# Design review: a nanobody against an anti-sigma factor antagonist

The target is an anti-sigma factor antagonist from a Solirubrobacterales bacterium, possibly one domain of the full protein.

Target sequence: MITILPVSTELSINRSDDDRGVVLALSGELDVVSAPQLEQCLKEVLAQPDARVLLDLNGLRFVDSAGVSVLIKAKKDAEASGRAVVLRRPTEQLHRVFSLLGLADWLVYED

Starting nanobody: QVQLQESGGGLVQAGGSLRLSCAASGNTFGLIILGWYRQAPGKEREFVAAISRGGRTDYADSVKGRFTISRDNAKNTVYLQMNSLKPEDTAVYYCASNLGRYWGQGTQVTVSS

The predicted pose of the binder on its target:
Amino acid sequence: MITILPVSTELSINRSDDDRGVVLALSGELDVVSAPQLEQCLKEVLAQPDARVLLDLNGLRFVDSAGVSVLIKAKKDAEASGRAVVLRRPTEQLHRVFSLLGLADWLVYED
Amino acid sequence: QVQLQESGGGLVQAGGSLRLSCAASGNTFGLIILGWYRQAPGKEREFVAAISRGGRTDYADSVKGRFTISRDNAKNTVYLQMNSLKPEDTAVYYCASNLGRYWGQGTQVTVSS
Repeated sequence: MITILPVSTELSINRSDDDRGVVLALSGELDVVSAPQLEQCLKEVLAQPDARVLLDLNGLRFVDSAGVSVLIKAKKDAEASGRAVVLRRPTEQLHRVFSLLGLADWLVYED
Repeated sequence: QVQLQESGGGLVQAGGSLRLSCAASGNTFGLIILGWYRQAPGKEREFVAAISRGGRTDYADSVKGRFTISRDNAKNTVYLQMNSLKPEDTAVYYCASNLGRYWGQGTQVTVSS
């Protein structure tokens, strides 16, 4: 343990279901260290014949380029199989990140 | 893991201009957004401007048209050109990365009437 480095917060992914498909609630930070965790989770979920995957972002405090790449790939993979990846409740700061990356109009949101 | 160092603050007369710089060092591979926030005495820290690695920008309404953010990706440096400064722009200006995951120490900007 090195006390001069910032402590990285782990990503937590909580799965549940609703009447339209799978809900994944994300908490913590989505970065190069945690992105593989979400990628693997999405791969398993998209192997199932659900109509929609909902990502609840209310607990997500941070995302880097690796995290964004996972979200983009998941949306493309779902659309290739006729399904949707939909987002819910990004913080104002996270929505600004998506806007600055040119993704706000491309990502689909619901309440 | 990431260090942000601001420079360029100071005292300037109203209507004047000032250019702030912020150099990022350390593990900079994940820095997709660089930006500026400010905090006046007795007020909460507020967003000023941000720029993505690809060059998209966003500005607070109170500075739009007067401030310009830019970045040099090769130097991992972000700049804030502040024109037509007003006394209400007086604040400590903070460089921030990725929505404030990392913060600089701040640089004072004082605009006198």

The site combines a helical hydrophobic patch (target Val97, Leu100 and Leu101, beside Arg96) with a stretch from Phe62 to Ser65 and nearby acidic residues, Glu29 and Asp31. Numbering is sequential along each chain, not by an antibody scheme. All structures and binding outcomes here are computed, not measured.

## 1. Binder positions 56 and 58

The variant changing arginine 56 to asparagine and aspartate 58 to tyrosine is predicted to bind more weakly than the starting design, which remains the current lead. In that design's CDR2, Arg56 lies against target Leu100, Leu101 and Gly102, and Asp58 forms a salt bridge with target Arg96. Tyrosine cannot supply that charge, but the candidate has no reliable pose to show what replaces it.

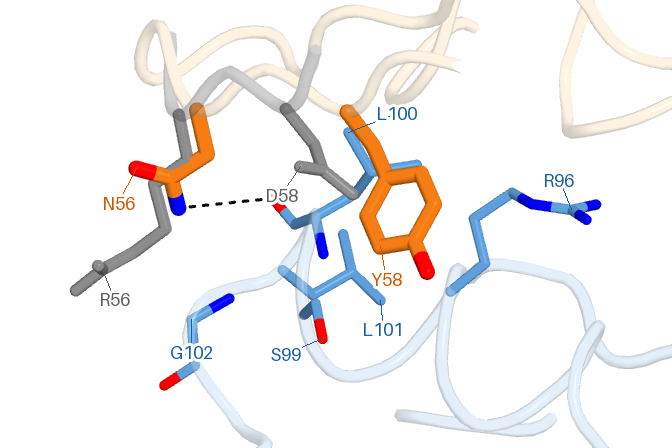
Arginine 56 to asparagine and aspartate 58 to tyrosine near target Arg96 and Leu100, with old side chains gray, new ones orange and target residues blue. Throughout, dashed lines are the polar contacts of just the one model drawn; the description keeps to bonds found in a majority of the models.

## 2. Binder positions 58, 99 and 101

In the presence of aspartate 58 to glutamate, leucine 99 to serine and arginine 101 to valine, predicted binding appears diminished. Glutamate keeps the charge, but CDR3 gives up the leucine that meets target Gln93 and Val97 and the arginine that pairs with target Glu29 and Asp31. The pose is too uncertain to separate these effects.

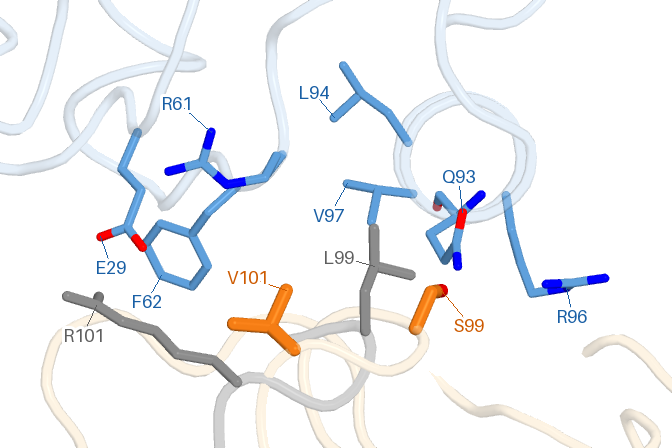
Leucine 99 to serine and arginine 101 to valine near target Glu29, Phe62 and Val97.

## 3. Binder positions 57 and 58

With threonine 57 to arginine and aspartate 58 to tyrosine, the predicted affinity falls. Thr57 only grazes target Leu100. Adding positive charge while removing the partner of target Arg96 may be unfavorable, though no dependable pose emerges.

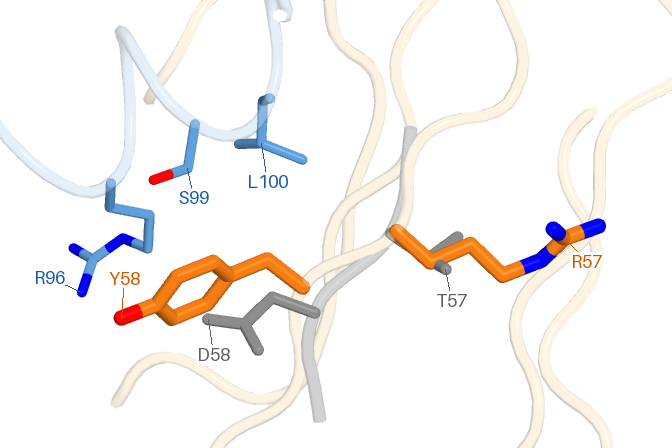
Threonine 57 to arginine and aspartate 58 to tyrosine near target Arg96 and Leu100.

## 4. Binder positions 30 and 56

The glycine 30 to leucine and arginine 56 to phenylalanine variant is expected to bind more weakly than the current lead. Gly30, in CDR1, just brushes target Asp64, while Arg56 rests on the hydrophobic patch. The new side chains cannot be placed reliably, so the cause is unclear.

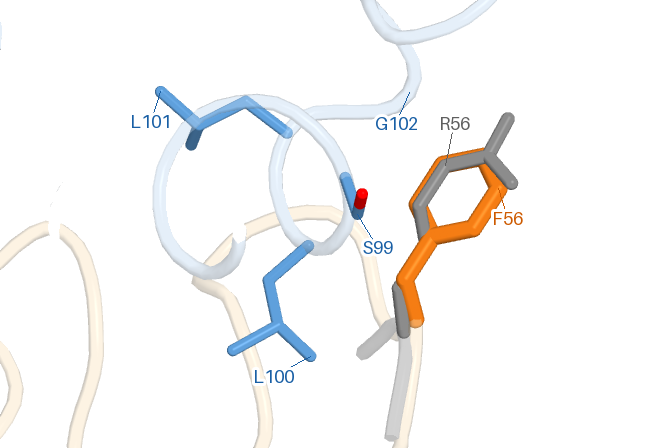
Arginine 56 to phenylalanine near target Leu100, Leu101 and Gly102.

## 5. Binder positions 30, 33 and 101

In the presence of glycine 30 to leucine, isoleucine 33 to valine and arginine 101 to proline, predicted binding appears greatly enhanced, and this candidate becomes the current lead. Leu30 packs against target Val32 and Asp64, and the backbones of binder Leu30 and Phe29 now hydrogen-bond to target Ser65. Binder Ile32 also reaches target Val97 and Leu101, while Val33 keeps its predecessor's contacts.

Pro101 retains contact with target Phe62 but gives up the salt bridges to Glu29 and Asp31. A closer CDR1 fit and a stiffer CDR3 plausibly outweigh exposed charge pairs, although no mutation can be credited alone.

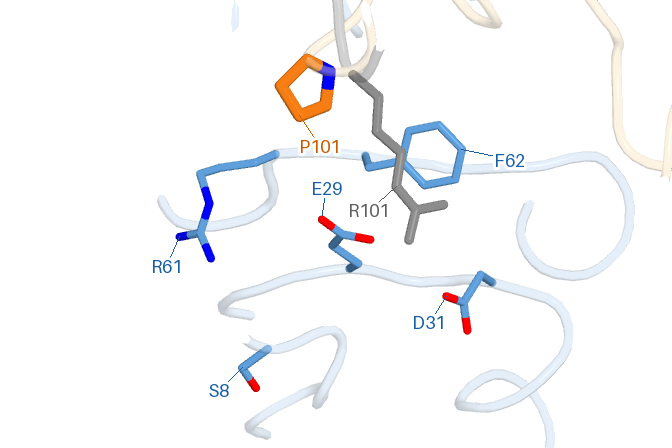
Arginine 101 to proline near target Glu29, Asp31 and Phe62.

## 6. Binder positions 56 and 101

With arginine 56 to lysine and proline 101 to arginine, the predicted affinity falls sharply. Lys56 adds a hydrogen bond to the backbone of target Ser99, and Arg101 pairs with target Glu29 again. However, hydrogen bonds disappear between binder Leu30 and target Ser65, binder Asn98 and target Val63, and binder Tyr102 and target Glu29. The salt bridge seems a poor trade for this network.

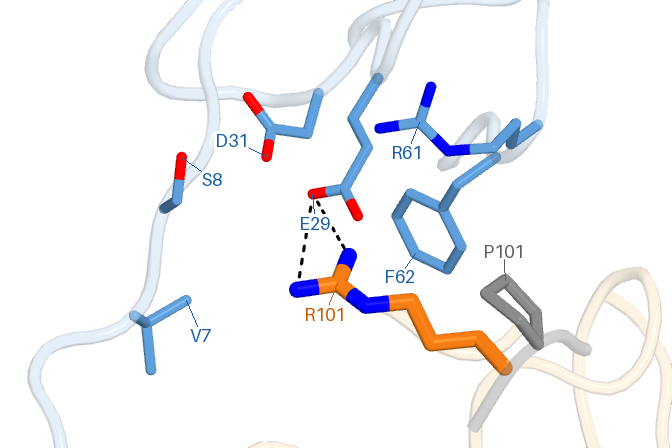
Proline 101 to arginine near target Glu29, Asp31 and Phe62.

## 7. Binder positions 58 and 101

The aspartate 58 to alanine and proline 101 to arginine variant is predicted to bind much more weakly than the current lead. It removes both the charge facing target Arg96 and the ring against target Phe62. Either could matter, and the modelled pose is unreliable.

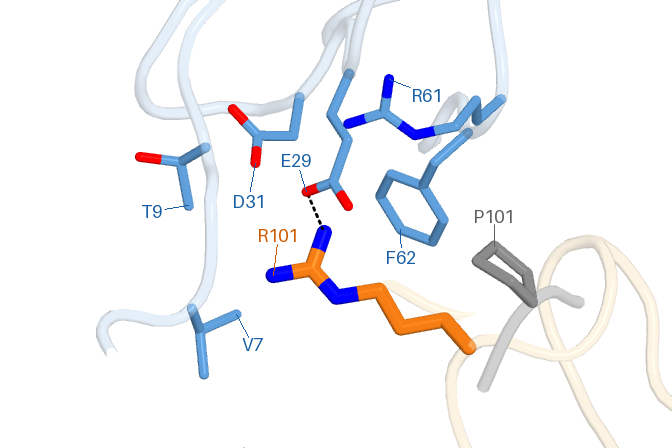
Proline 101 to arginine beside target Glu29, Arg61 and Phe62.

## 8. Binder positions 58 and 100

In the presence of aspartate 58 to alanine and glycine 100 to serine, predicted binding appears greatly diminished, again without a trustworthy pose. Alanine cannot pair with target Arg96. Gly100 only skims target Arg61, Phe62 and Gln93, but may permit a turn that serine hinders.

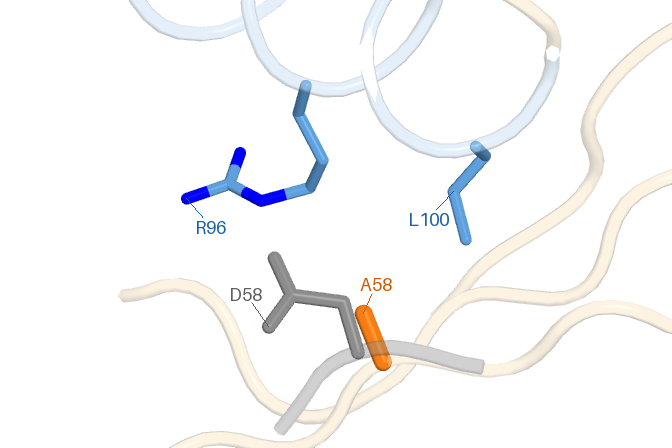
Aspartate 58 to alanine near target Arg96 and Leu100.

## 9. Binder positions 32 and 56

With isoleucine 32 to leucine and arginine 56 to lysine, the predicted affinity rises, making this candidate the current lead. Leu32 keeps target Asp64, Ser65 and Leu101 and exchanges Val97 for Val63 and Val68, so branching farther from the backbone may suit this hydrophobic surface. Lys56 stays against target Leu100 and hydrogen-bonds to the Ser99 backbone.

The gain comes despite binder Val33 leaving target Val97 and binder Ser52 losing its hydrogen bond to target Leu100. Because Lys56 works here, Arg101 is the likelier liability in candidate 6.

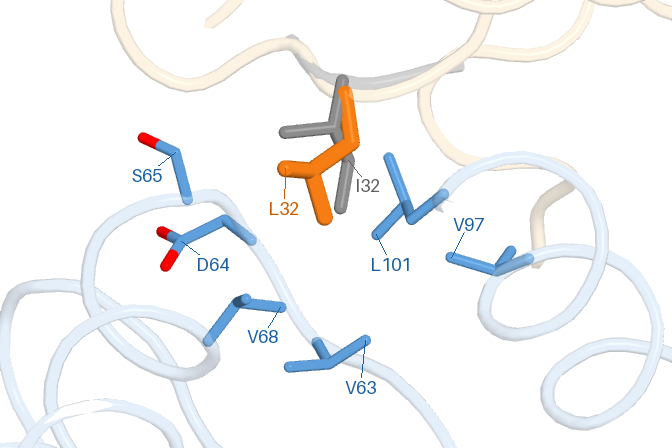
Isoleucine 32 to leucine among target Val63, Val68 and Leu101.

## 10. Binder positions 32 and 98

The leucine 32 to glutamate and asparagine 98 to leucine variant is expected to bind much more weakly than the current lead. Glu32 retains only a glancing contact with target Leu101, consistent with a charge being unwelcome among hydrophobic residues. Leu98 lacks the amide that bonds to the backbone of target Val63, and moves from Phe62 to Arg96 and Val97. The pose shifts, pulling binder Leu30 off target Val32 and Asp64.

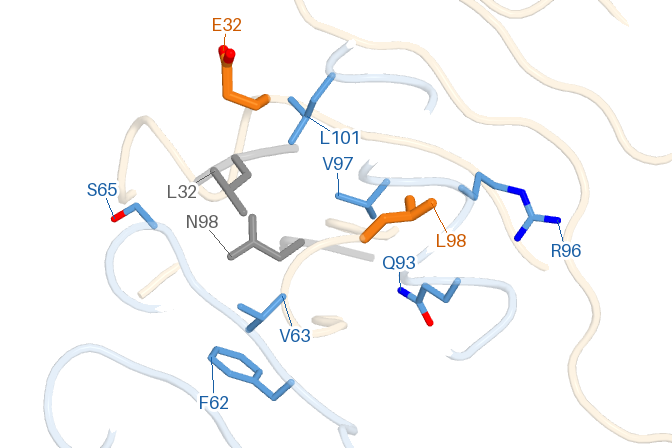
Leucine 32 to glutamate and asparagine 98 to leucine near target Val63, Val97 and Leu101.

## 11. Binder positions 52, 99 and 101

In the presence of serine 52 to arginine, leucine 99 to phenylalanine and proline 101 to asparagine, predicted binding appears greatly diminished. Larger side chains may crowd target Leu100, Arg96 and Val97, and losing proline may loosen the loop at target Phe62. No credible pose is available to test either idea.

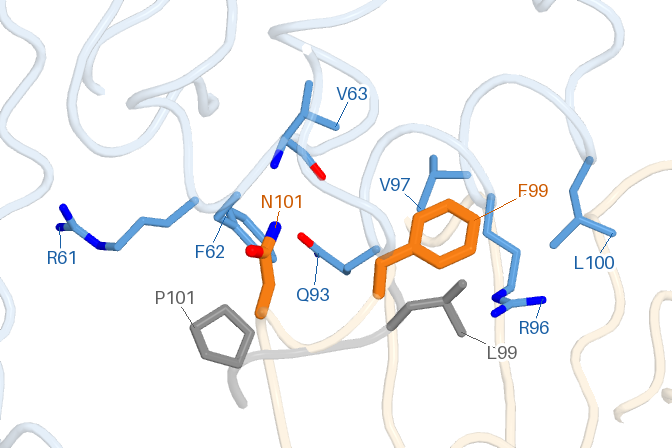
Leucine 99 to phenylalanine and proline 101 to asparagine near target Phe62 and Val97, with the variant laid onto the earlier design's pose.

## 12. Binder positions 29, 32 and 33

With phenylalanine 29 to serine, leucine 32 to isoleucine and valine 33 to isoleucine, the predicted affinity drops steeply. Position 29 loses its backbone hydrogen bond to target Ser65, and Ile32 misses target Val63 and Val68. Ile33 reaches target Val97, which apparently does not compensate.

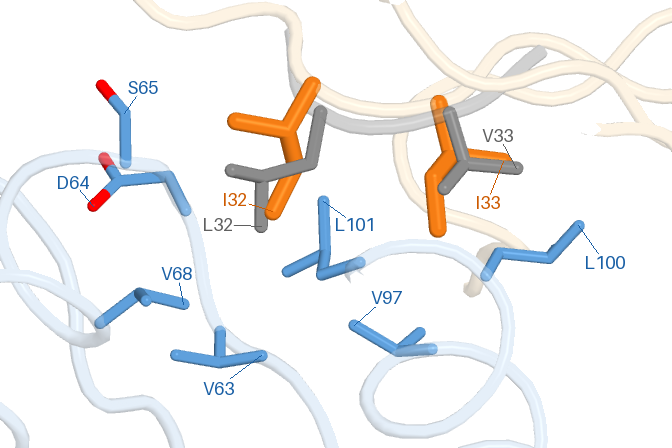
Leucine 32 to isoleucine and valine 33 to isoleucine near target Val63, Val68 and Val97.

## 13. Binder positions 29, 30 and 52

The variant changing phenylalanine 29 to methionine, leucine 30 to valine and serine 52 to aspartate is predicted to bind more weakly than the current lead. The backbone hydrogen bonds to target Ser65 survive, but the shorter Val30 no longer reaches target Val32. Asp52 keeps contact with target Leu100, possibly at the cost of putting a charge against it.

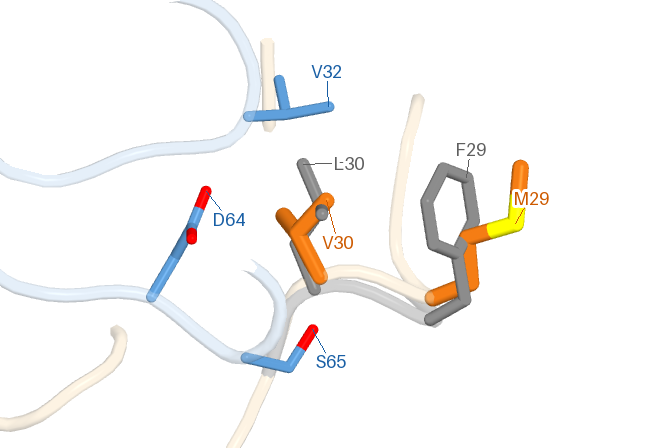
Phenylalanine 29 to methionine and leucine 30 to valine near target Val32, Asp64 and Ser65.

## 14. Binder positions 30 and 101

In the presence of leucine 30 to serine and proline 101 to arginine, predicted binding appears greatly diminished. Ser30 loses contact with target Val32 and the backbone hydrogen bond to Ser65. Arg101 pairs with target Glu29, but binder Tyr102 leaves that residue and binder Gly100 loses its hydrogen bond to target Gln93. Both loops appear less well seated.

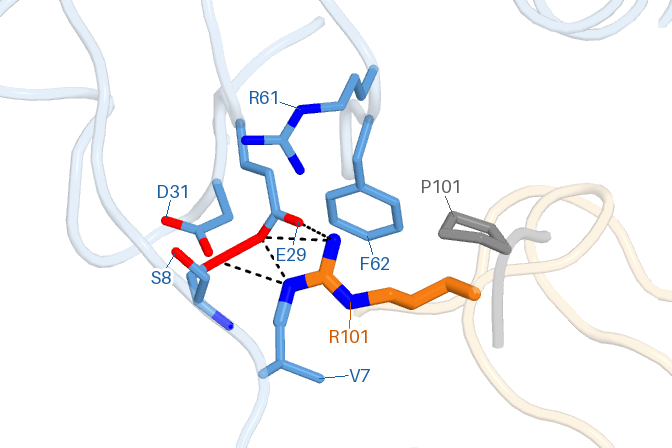
Proline 101 to arginine near target Glu29, Asp31 and Phe62.

## 15. Binder positions 33 and 101

With valine 33 to isoleucine and proline 101 to arginine, the predicted affinity falls sharply. Ile33 gains target Val97, and Arg101 forms salt bridges with target Glu29 and Asp31 while leaving Phe62. Binder Phe29 and Leu30 lose their hydrogen bonds to target Ser65, which again suggests that these charge pairs cannot replace the CDR1 fit.

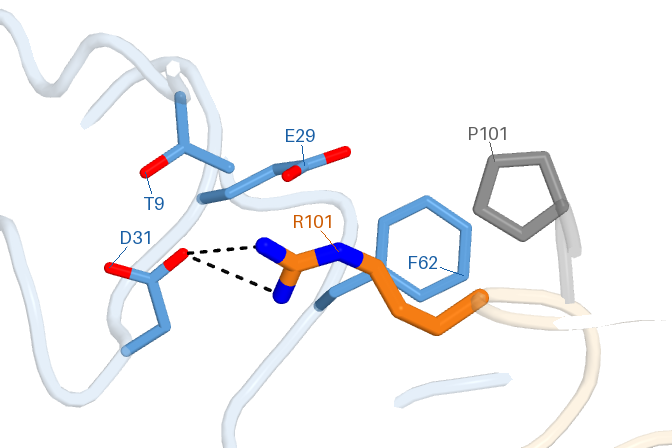
Proline 101 to arginine near target Glu29, Asp31 and Phe62, with the old binder laid onto the new pose.

## 16. Binder positions 30, 52 and 98

The leucine 30 to arginine, serine 52 to asparagine and asparagine 98 to threonine variant is expected to bind much more weakly than the current lead. The pose shifts, with Arg30 pairing with target Glu29 and Asp31 and CDR1 losing its hydrogen bonds to target Ser65. Asn52 bonds to the backbone of target Leu100, but Thr98 gives up the bonds to target Val63 and Gln93. The new pairings probably do not repay these losses.

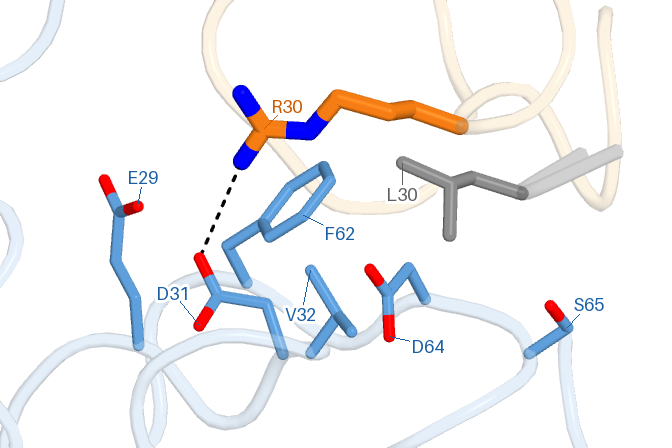
Leucine 30 to arginine near target Glu29, Asp31 and Ser65.

## 17. Binder positions 52, 99 and 100

In the presence of serine 52 to tryptophan, leucine 99 to glutamine and glycine 100 to alanine, predicted binding appears greatly diminished. Tryptophan may crowd target Leu100, glutamine is a polar substitute against target Val97, and alanine could disturb the backbone bond to target Gln93. These remain guesses because the pose is unresolved.

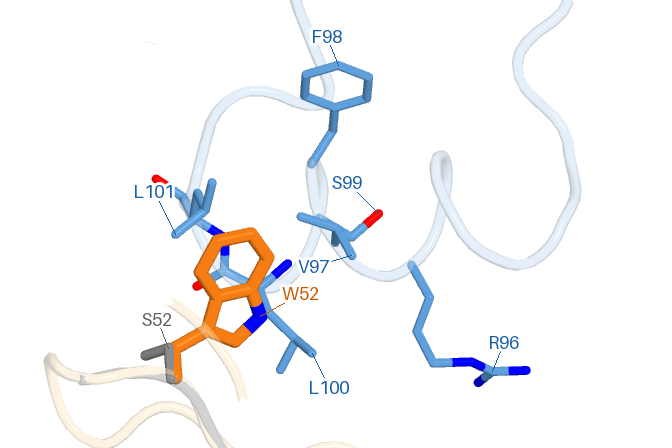
Serine 52 to tryptophan near target Val97 and Leu100, with the variant laid onto the earlier design's pose.

## 18. Binder positions 52 and 58

With serine 52 to methionine and aspartate 58 to tryptophan, the predicted affinity drops steeply. The nanobody docks differently, placing Met52 against target Asp64, Ser65 and Leu101, and Trp58 against target Val68, Ile72 and Leu101. The lost salt bridge to target Arg96 may have helped orient the binder.

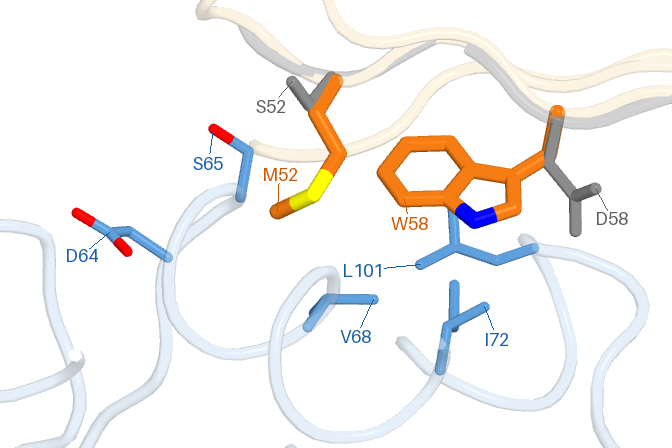
Serine 52 to methionine and aspartate 58 to tryptophan near target Val68, Ile72 and Leu101, with the old binder laid onto the new pose.

## 19. Binder positions 52, 97 and 98

The variant changing serine 52 to glycine, serine 97 to arginine and asparagine 98 to aspartate is predicted to bind more weakly than the current lead. Gly52 nearly loses target Leu100, and Arg97 only brushes target Phe62 and Asp64. Asp98 stays against target Phe62 but loses the hydrogen bonds to Val63 and Gln93, the former plausibly because aspartate lacks asparagine's side-chain donor.

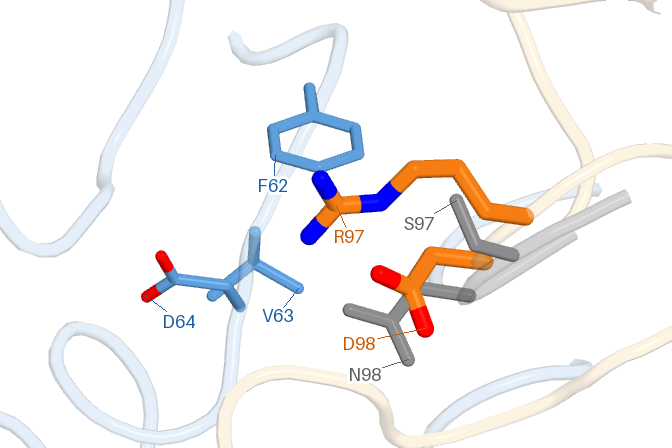
Serine 97 to arginine and asparagine 98 to aspartate near target Phe62, Val63 and Asp64.

## The resulting design and what the predictions favor

Candidate 9 is the best overall, carrying Leu30, Leu32, Val33, Lys56 and Pro101. Its predicted binding is far stronger than the starting design's, with moderate confidence in the interface.

Final sequence: QVQLQESGGGLVQAGGSLRLSCAASGNTFLLLVLGWYRQAPGKEREFVAAISRGGKTDYADSVKGRFTISRDNAKNTVYLQMNSLKPEDTAVYYCASNLGPYWGQGTQVTVSS

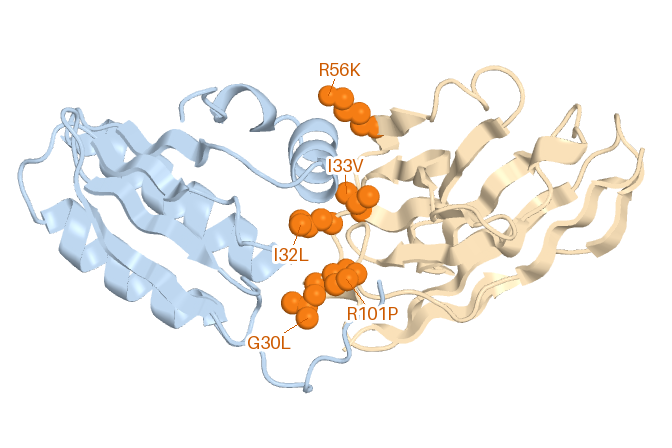
The whole final complex, with the target pale blue, the binder pale orange and side chains that differ from the start as orange spheres.

Every candidate changes several residues, so individual preferences are inferences. In CDR1, the predictions favor Leu30 against target Val32, Leu32 against target Val63, Val68 and Leu101, and backbone hydrogen bonds from positions 29 and 30 to target Ser65. Around target Leu100, they favor compact Val33 and Ser52, with Lys56 reaching the Ser99 backbone. Asp58 supplies the charge for target Arg96, and every candidate that replaces it fares worse.

In CDR3, they favor the Asn98 amide for the backbone of target Val63, hydrophobic Leu99 on target Val97, flexible Gly100 beside target Gln93, and Pro101 and Tyr102 against target Phe62. They disfavor bulk at binder position 52, charge at position 32, and arginines at positions 30 or 101 that reach target Glu29 and Asp31 at the expense of close packing and backbone hydrogen bonds.